# Antibody Design Against a DUF3343 Domain-Containing Protein

The target is a DUF3343 domain-containing protein from Actinomycetota, and the binder is an antibody Fv with a heavy chain (HC) and a light chain (LC).

Target sequence: MLFKSGWRNQQTKENLVQDYSVVTFYSTHHALKAEKVLKKEVEILVVPVPRSISANCGIALKFPTSEAKKTEEILARNRVAFEGIFPWPNG

Starting design, the first baseline: VH: EVKLQESGGGLVQPGGSMKLSCVASGFTFSEKWMSWVRQSPEKGLEWVAEIMPKSLDYATHYAESVKGKFIISRDDSKSRLYLQMNSLRAEDTGIYYCVLEDIRRLIFDYWGQGTSVTVSS VL: DIQLTQSPAFMAASPGEKVTITCSVSSSDIDFYLHWYQQKSETSPKPWIYGTSNLVSGVPVRFSGSGSGTSYSLTISSMEAEDAATYYCQQSLIAPLTFGGGTKLEIK

The two are predicted to dock like this:
């Protein structure tokens, strides 16, 4: 009777959990250029770098994890260097 | 460990053709931006061409000096990069390197050992 | 196209000497997109310094990079025999990606 895994899967997964990622940068200049080229194609939000992530610039861009490959490709195509892409902390 | 190994170089007469190959291992080849860079005593290091992954429709870009003569291509199932070189001239003589670009730092991160191409009569 | 001019083309240094190699660029927008490679005889180039001043992992701390605008430098604080090589600067901002002509550094 206790289908904890099945019960959680039925309710939680049907509510679609969207995971987020952040991209960090070497300078504010890189972050601003990245925002400009990304906002045309990716839903991004300017956020402070999470405290769990070490970065050279205090601002980052937050986006849905499903867009991570697209985000990397847009940055590369526009030749915008970045430090890395990390999971956005959910708690 | 990332490894890149070029082959297919050698001696060719002016006007001739040659196809270079590079076998890659130690990384997910199908997701990477790949380039050819050449080196000669007269011109030093010279970027030749790049090819993007399937997700970017295998888009290619060429240095002006080789546009229309060289064709970069890849076979992701074999983890191989190719360079078809046509209408070769003496100025195409050099060592040709297969290179892996790091798209985060925008540097040529890993280089093969190179294959020598000599265009001479 | 962005032109990179290295100076000097050749130099020699004694063990312990400070070495400075320069790279002049035709564009002032390069900044982080200026990189250095080390190449020893009969080997392929290796990334050495990226983004003007960041050492690639494994590069000795006696190496440093600096610069801004149109003028960039690679410095060795105290020359060692293993530092003898040719050093190339490179820009990655705009295609075609271009390299400097190289600086051949020998040990005295």
């Amino acid at each position: 009777m206790l289908f904890k895994s099945g019960w959680r899967n039925q309710q939680t997964k049907e509510n679609l959990v969207q995971d987020y990622s952040v991209v960090t940068f070497y300078s504010t200049h890189h972050a601003l250029k990245a925002e400009k080229v990304l906002k045309k194609e990716v839903e991004i939000l300017v956020v402070p770098v999470p405290r769990s992530i070490s970065a050279n610039c205090g601002i980052a861009l937050k986006f849905p994890t499903s867009e991570a490959k697209k985000t990397e490709e847009i940055l590369a195509r526009n030749r915008v260097a970045f430090e890395g892409i990390f999971p956005w902390p959910n708690g | 460990e990332v490894k890149l190994q070029e082959s297919g170089g050698g001696l060719v007469q002016p006007g001739g053709s040659m196809k270079l190959s590079c076998v890659a291992s130690g990384f997910t080849f199908s997701e990477k931006w790949m380039s050819w860079v050449r080196q000669s005593p007269e011109k030093g290091l010279e970027w030749v061409a790049e090819i993007m992954p399937k997700s970017l429709d295998y888009a290619t870009h060429y240095a002006e000096s080789v546009k229309g003569k060289f064709i970069i291509s890849r076979d992701d199932s074999k983890s191989r990069l190719y360079l078809q070189m046509n209408s070769l001239r003496a100025e195409d003589t050099g060592i040709y390197y297969c290179v892996l670009e790091d798209i985060r730092r925008l540097i040529f991160d890993y280089w093969g050992q190179g294959t020598s191409v000599t265009v001479s009569s | 196209d962005i032109q990179l001019t290295q100076s000097p083309a050749f130099m020699a240094a004694s063990p312990g000497e400070k070495v400075t190699i320069t790279c002049s660029v035709s564009s002032s927008d390069i900044d982080f997109y200026l990189h250095w490679y080390q190449q020893k005889s009969e080997t392929s180039p290796k990334p050495w310094i990226y983004g003007t001043s960041n050492l690639v992992s494994g590069v000795p701390v006696r190496f440093s990079g600096s610069g801004s605008g149109t003028s960039y430098s690679l410095t060795i604080s105290s020359m060692e025999a293993e530092d003898a090589a040719t050093y190339y600067c490179q820009q990655s901002l705009i295609a075609p990606l271009t390299f400097g002509g190289g600086t051949k550094l020998e040990i005295k």

Residues are numbered sequentially along each chain as shown. Every structure and every binding effect described here is computed, and none has been measured in the laboratory.

## HC CDR-H2 and the LC Loops

The first variant is HC S55M / LC F32G, pairing a mutation in CDR-H2 with one in CDR-L1. Its predicted effect is strongly negative, so the baseline stays as it is. In the baseline, HC Ser55 hydrogen-bonds to target Glu73, while LC Phe32 packs against target Tyr26, His30 and Ala81. The model does not place either new residue reliably, so their contacts cannot be read. A plausible reason is lost chemistry: Met has no hydroxyl to offer Glu73, and Gly has no ring to cover the Tyr26 and His30 surface. The pairing hides how much each mutation contributes.

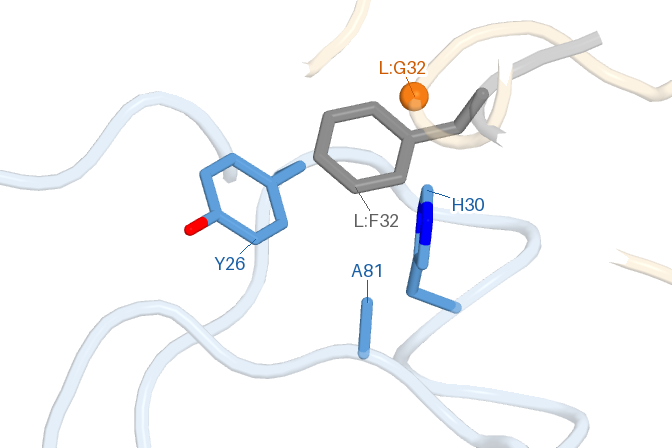
Close-up of LC F32G near target Tyr26, His30 and Ala81, with the old side chain in gray, the new one in orange and the target's residues in blue. Here and below, any dashes link polar atoms that lie close in one sampled model; only those that persist from model to model count as bonds in the text.

The next variant, HC L56Y / LC L97W, puts larger aromatic residues in CDR-H2 and CDR-L3. It is expected to be a weaker binder, and the baseline is kept. HC Leu56 packs on target Glu73 and LC Leu97 packs on target Arg79, both through modest nonpolar side chains. Neither replacement settles into a dependable position in the model. The added bulk may fit poorly at one or both sites, but the variant cannot say which.

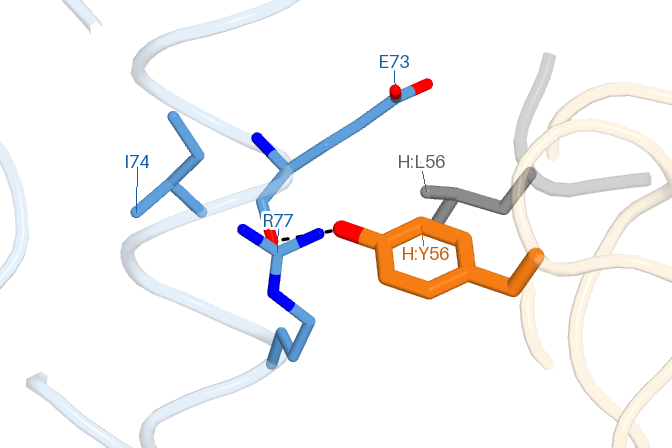
Close-up of HC L56Y near target Glu73, Ile74 and Arg77.

LC S92I / LC L97D changes two positions in CDR-L3. The modelled interaction gets much weaker, and neither mutation is carried forward. Both original residues meet target Arg79: Ser92 through a hydrogen bond from its own backbone, Leu97 by packing. The new residues have no trustworthy placement. Asp carries a charge opposite to that of Arg79, which might look attractive, but it gives up the nonpolar surface of Leu, and that loss may matter more. Since S92I is present too, the cause stays open.

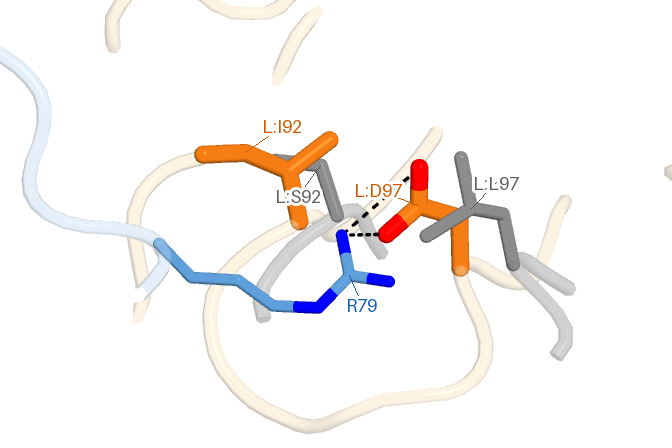
Close-up of LC L97D and LC S92I near target Arg79.

## HC CDR-H3 and Its Neighbors in CDR-H2

HC L106F / LC L93F adds a Phe to CDR-H3 and another to CDR-L3. The predicted effect is neutral, and the baseline does not change. HC Leu106 packs on target Arg79 and Ala81; Phe106 keeps both contacts and extends to Ala76 and Val80. At LC position 93, Leu and Phe alike only graze target Lys33 and Arg79. Elsewhere, HC Glu50 gains a salt bridge with Arg79, while LC Leu97 loses its packing on the same residue. These gains and losses may simply offset one another.

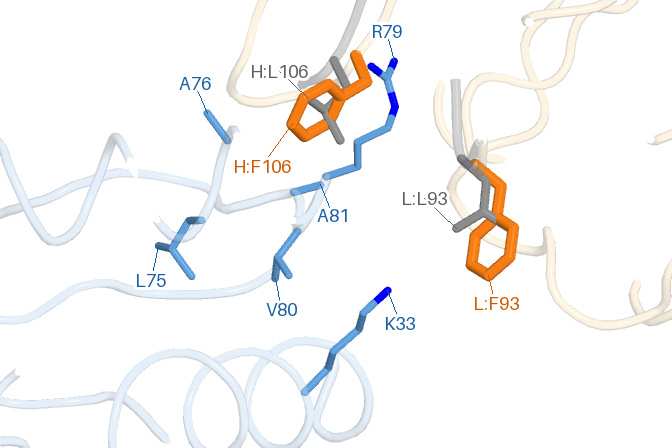
Close-up of HC L106F and LC L93F near target Lys33, Leu75, Ala76, Arg79, Val80 and Ala81.

HC E50L is a single mutation in CDR-H2, replacing an acidic residue with a nonpolar one. The variant is expected to bind about as well as the baseline, which remains in place. Glu50 has no steady contact with the target in this baseline, and Leu50 has none either. That probably explains why so large a change in chemistry makes so little difference here. LC Leu97 again loses its packing on target Arg79, without a visible penalty in the prediction.

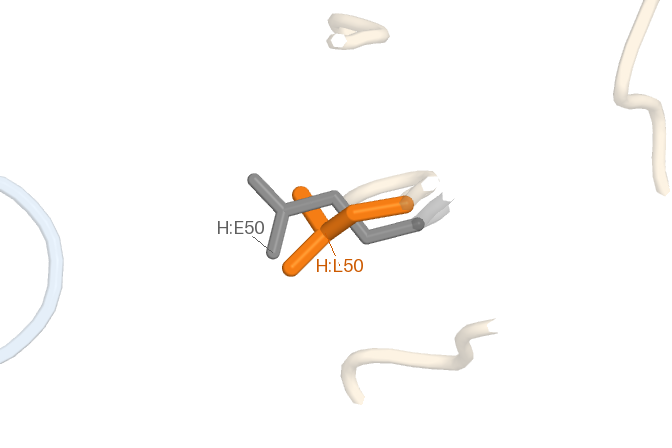
Close-up of HC E50L, with no target residue close enough to be drawn.

HC L56I / HC L106K combines a subtle change in CDR-H2 with a drastic one in CDR-H3. Its predicted effect is strongly negative, and both mutations are dropped. Leu56 packs on target Glu73, and Leu106 on target Arg79 and Ala81. The model gives no reliable position for Ile56 or Lys106. Lys brings a positive charge to a site beside positively charged Arg79, so repulsion is a reasonable suspicion. Ile, being close to Leu in size and polarity, is a less obvious culprit, but the variant does not clear it.

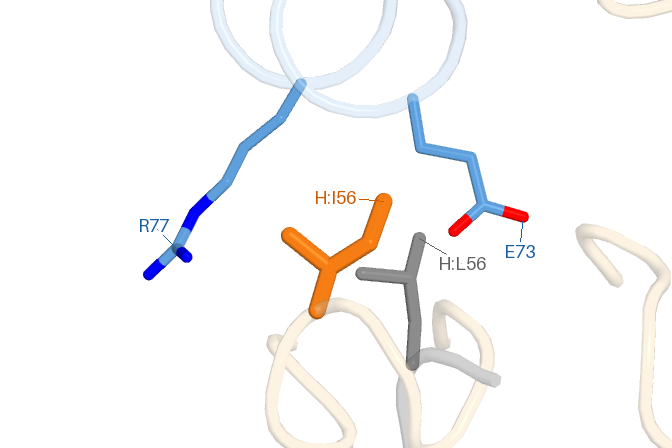
Close-up of HC L56I near target Glu73 and Arg77.

## HC CDR-H1 and the LC Surface Around His30

HC W33H, alone in CDR-H1, replaces a large aromatic residue with a smaller, more polar one. The variant is expected to be a stronger binder, and His33 becomes part of the new baseline. Trp33 packs on target Ala76, whereas His33 makes only slight contact with it. Nearby, HC Leu56 moves its packing from target Glu73 to Arg77. Contacts alone do not explain the improvement. Trp may simply be too bulky for this spot, though that is only an inference from size.

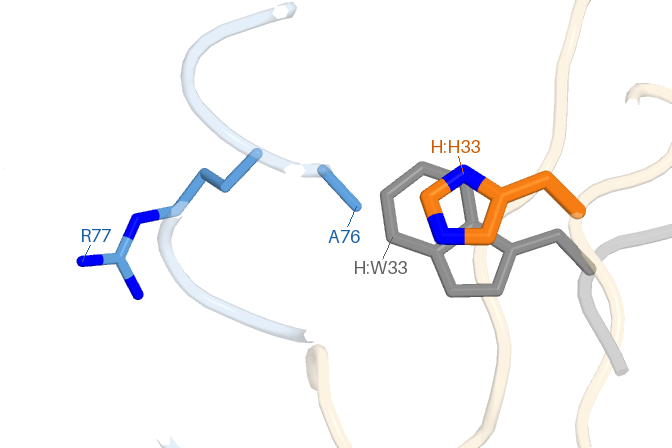
Close-up of HC W33H near target Ala76 and Arg77.

LC Y33F / LC L93E removes a hydroxyl in CDR-L1 and adds an acid in CDR-L3. The modelled interaction gets stronger, and both mutations join the baseline. Tyr33 packs on target His30 and its side chain hydrogen-bonds to the backbone of Arg79 and Ala81. Phe33 gives up those bonds and packs on Tyr26, His30 and Ala81. Leu93 has only slight contact with the target, but Glu93 hydrogen-bonds to His29 and His30 and packs on His30.

Other contacts shift as well. HC His33 now packs on Ala76, HC Glu50 forms a salt bridge with Arg79, and HC Leu56 touches Glu73 as well as Arg77. In exchange, LC Phe32 loses its packing on Tyr26 and His30, and the backbone of LC Ser92 loses its hydrogen bond to Arg79. An acidic side chain plausibly suits a surface with two histidines and nearby Lys33, but the two mutations share the credit.

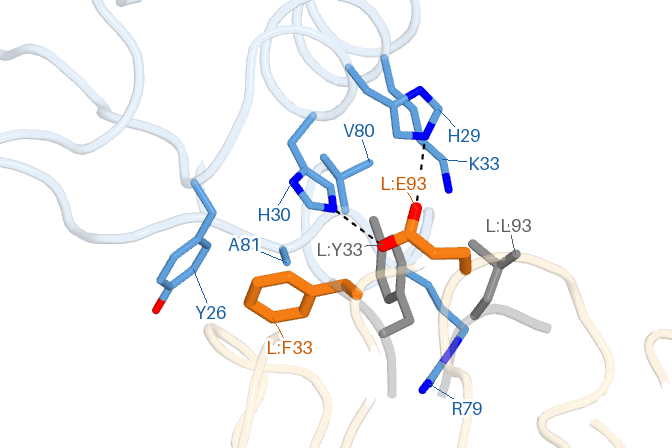
Close-up of LC Y33F and LC L93E near target Tyr26, His29, His30, Lys33, Arg79, Val80 and Ala81.

## HC CDR-H3 and LC Position 33

HC R104K is a conservative mutation in CDR-H3 that keeps the positive charge. It brings no appreciable change in predicted binding, and the baseline keeps Arg104. Arg104 pairs backbone to backbone with target Phe82, packs on it, and uses its side chain to hydrogen-bond to the backbone of Glu83. Lys104 keeps everything except that last bond. The shared backbone pairing and packing may be what matters most at this position.

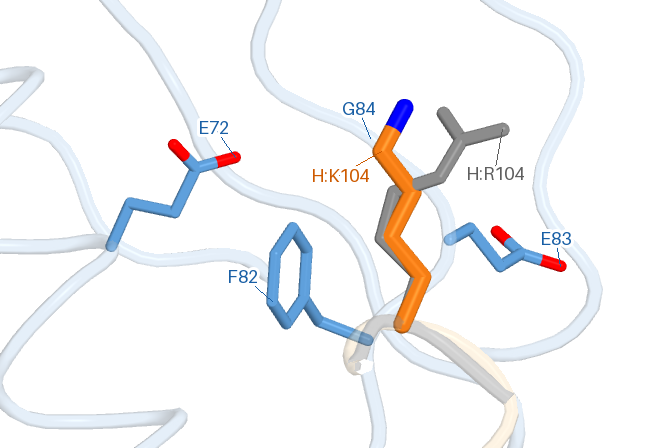
Close-up of HC R104K near target Glu72, Phe82, Glu83 and Gly84.

HC R105T / LC F33I alters CDR-H3 and CDR-L1 together. The variant is expected to be a much weaker binder and is set aside. Arg105 only brushes target Tyr26; Thr105 touches Tyr26, Ala81 and Phe82, just as lightly. Ile33 packs on the same three residues as Phe33: Tyr26, His30 and Ala81. Farther away, HC His33 loses its packing on Ala76 and HC Ser55 its hydrogen bond to Glu73, although HC Arg104 now packs on Glu83 and the LC Ser92 backbone regains its bond to Arg79. Ile lacks the aromatic ring that Phe sets against Tyr26 and His30, which may contribute, but R105T cannot be ruled out.

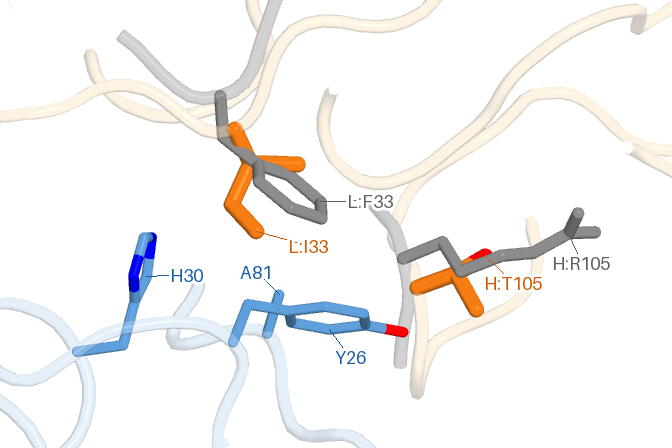
Close-up of LC F33I and HC R105T near target Tyr26, His30 and Ala81.

HC S55T / LC F33Y makes two small changes, one in CDR-H2 and one in CDR-L1. Even so, the predicted effect is strongly negative, and the baseline stands. Thr55 retains a hydroxyl but loses the hydrogen bond to target Glu73, only skimming Glu73 and Lys69. Tyr33 packs on Tyr26, His30 and Ala81 exactly as Phe33 does. The lost bond at position 55 is therefore the clearest suspect, perhaps because Thr is bulkier than Ser, but F33Y may also play a part.

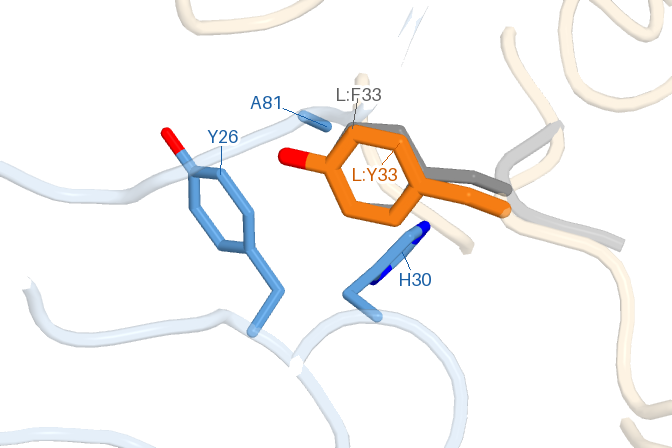
Close-up of LC F33Y near target Tyr26, His30 and Ala81.

## HC Positions 106, 104, 55 and 56

HC L106M exchanges one nonpolar residue for another in CDR-H3, with nothing else altered. The modelled interaction gets weaker, and Leu106 stays in the baseline. Met106 packs on target Arg79 and Ala81, as Leu106 does. The only recorded loss lies elsewhere, where HC His33 no longer packs on Ala76. The contacts do not really account for the result, but it belongs to this mutation alone.

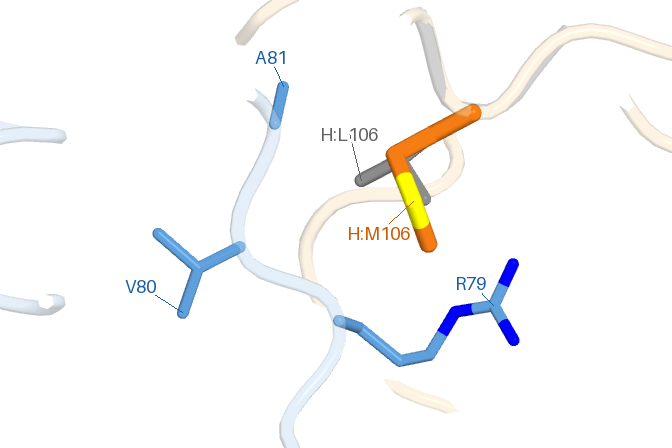
Close-up of HC L106M near target Arg79, Val80 and Ala81.

HC R104M / LC L97F places a nonpolar residue in CDR-H3 and an aromatic one in CDR-L3. Predicted binding holds level, so the baseline is unchanged. Met104 keeps the backbone pairing and packing with target Phe82, and packs on Glu83 in place of the side-chain hydrogen bond. Phe97 packs on Arg79, as Leu97 does. LC Glu93 gains a salt bridge and a backbone hydrogen bond to Lys33, and HC Leu106 adds packing on Val80. Against this, HC Glu101 loses its salt bridge with Arg79 and HC His33 its packing on Ala76. The two sides may roughly cancel.

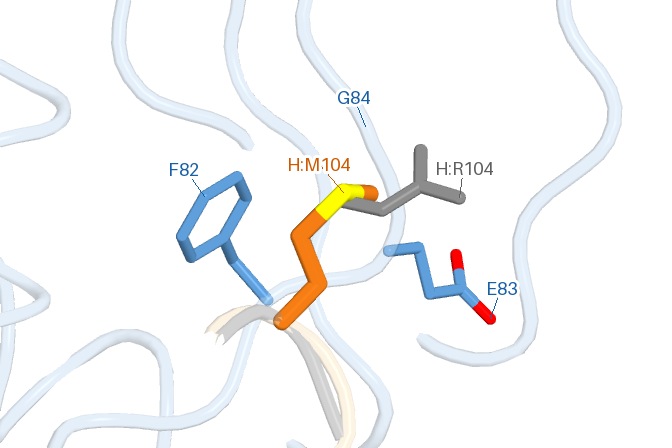
Close-up of HC R104M near target Phe82, Glu83 and Gly84.

HC S55Q / HC L56K changes two adjacent residues in CDR-H2. This variant is expected to be a far weaker binder, and neither mutation is kept. Ser55 hydrogen-bonds to target Glu73, while Gln55 has only slight contact with it. Leu56 packs on Glu73 and Arg77; Lys56 still packs on Glu73 but sets its positive charge close to that of Arg77. Repulsion there, together with the lost hydrogen bond, offers a sensible explanation, though not a way to divide the blame.

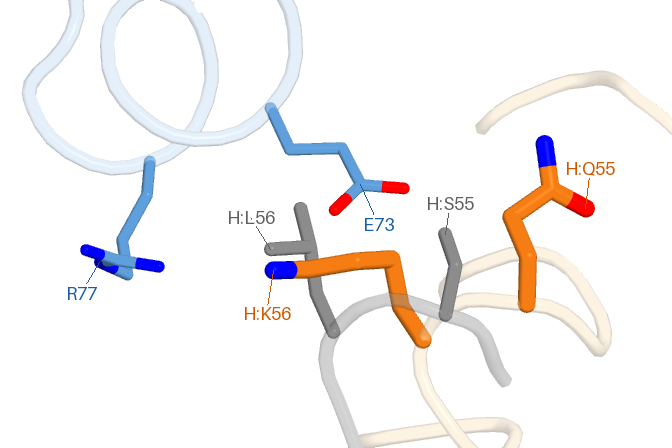
Close-up of HC L56K and HC S55Q near target Glu73 and Arg77.

## LC CDR-L2 and CDR-L3

LC V56A / LC A95V trims a side chain in CDR-L2 and enlarges one in CDR-L3. The predicted effect is positive, and both mutations enter the baseline. Neither original residue has a steady target contact. Ala56 has none either, and Val95 lightly touches target Arg79. The backbone of LC Ser92 regains its hydrogen bond to Arg79, while LC Glu93 loses its bond to His29 but keeps the one to His30. The recovered Ser92 bond may help, but the contacts do not show which mutation deserves the credit.

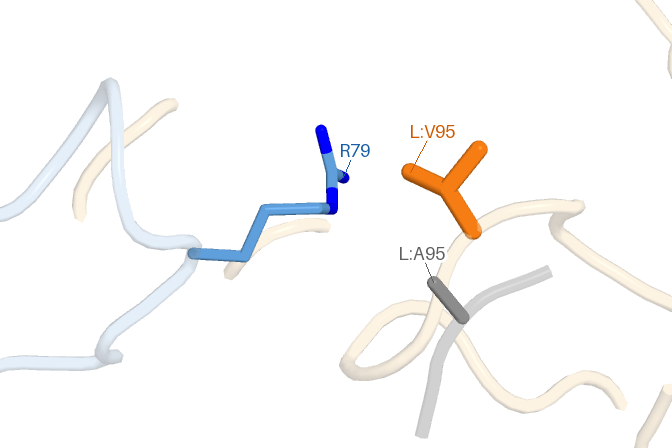
Close-up of LC A95V near target Arg79.

## The Assembled Interface

The overall best design is this latest baseline. It carries HC W33H and LC Y33F / V56A / L93E / A95V, and is expected to be a far stronger binder than the starting design.

Final design: VH: EVKLQESGGGLVQPGGSMKLSCVASGFTFSEKHMSWVRQSPEKGLEWVAEIMPKSLDYATHYAESVKGKFIISRDDSKSRLYLQMNSLRAEDTGIYYCVLEDIRRLIFDYWGQGTSVTVSS VL: DIQLTQSPAFMAASPGEKVTITCSVSSSDIDFFLHWYQQKSETSPKPWIYGTSNLASGVPVRFSGSGSGTSYSLTISSMEAEDAATYYCQQSEIVPLTFGGGTKLEIK

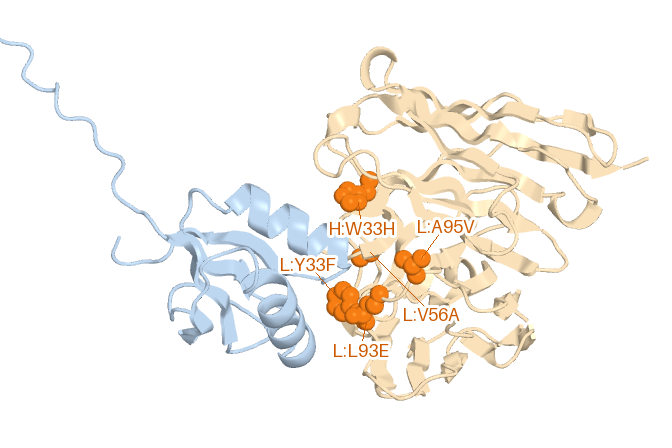
The whole final complex, with the target in pale blue, the binder in pale orange and the side chains that differ from the start as orange spheres.

## What This Target Wants from a Binder

The predictions favor a binder that treats target Arg79 as a hub. In the final model, HC Glu50 and Glu101 form salt bridges with it, HC Leu106 and LC Leu97 pack on it, and the backbone of LC Ser92 hydrogen-bonds to it. Position 50 keeps a doubt: Leu is tolerated there when tested, but in a baseline where Glu50 has not yet formed its bridge.

HC position 106 favors Leu. Met alone is predicted to be worse, Phe is neutral alongside another mutation, and Lys appears in a much weaker pair. LC position 97 accepts Leu or, in a neutral pair, Phe; the pairs containing Trp and Asp both do worse.

Beside the target helix, HC position 55 favors a small Ser that hydrogen-bonds to Glu73. Met, Thr and Gln each appear in much weaker variants, always with a second mutation. HC position 56 favors Leu, with Tyr, Ile and Lys also found only in weaker pairs. A positive charge near Arg77 or Arg79 looks unwise. At HC position 33, His is preferred to Trp, and this result stands on a single mutation.

Around Tyr26 and His30, LC position 33 favors Phe, although its gain is shared with L93E and its replacements are tested only in pairs. Glu at LC position 93 suits the histidines on chemical grounds, with the same shared credit. HC position 104 is more forgiving: Arg, Lys and, in a pair, Met all preserve the backbone pairing with Phe82, and predicted binding holds steady. The contacts to protect first are therefore the Arg79 hub, the Ser55 bond to Glu73 and the aromatic packing near Tyr26.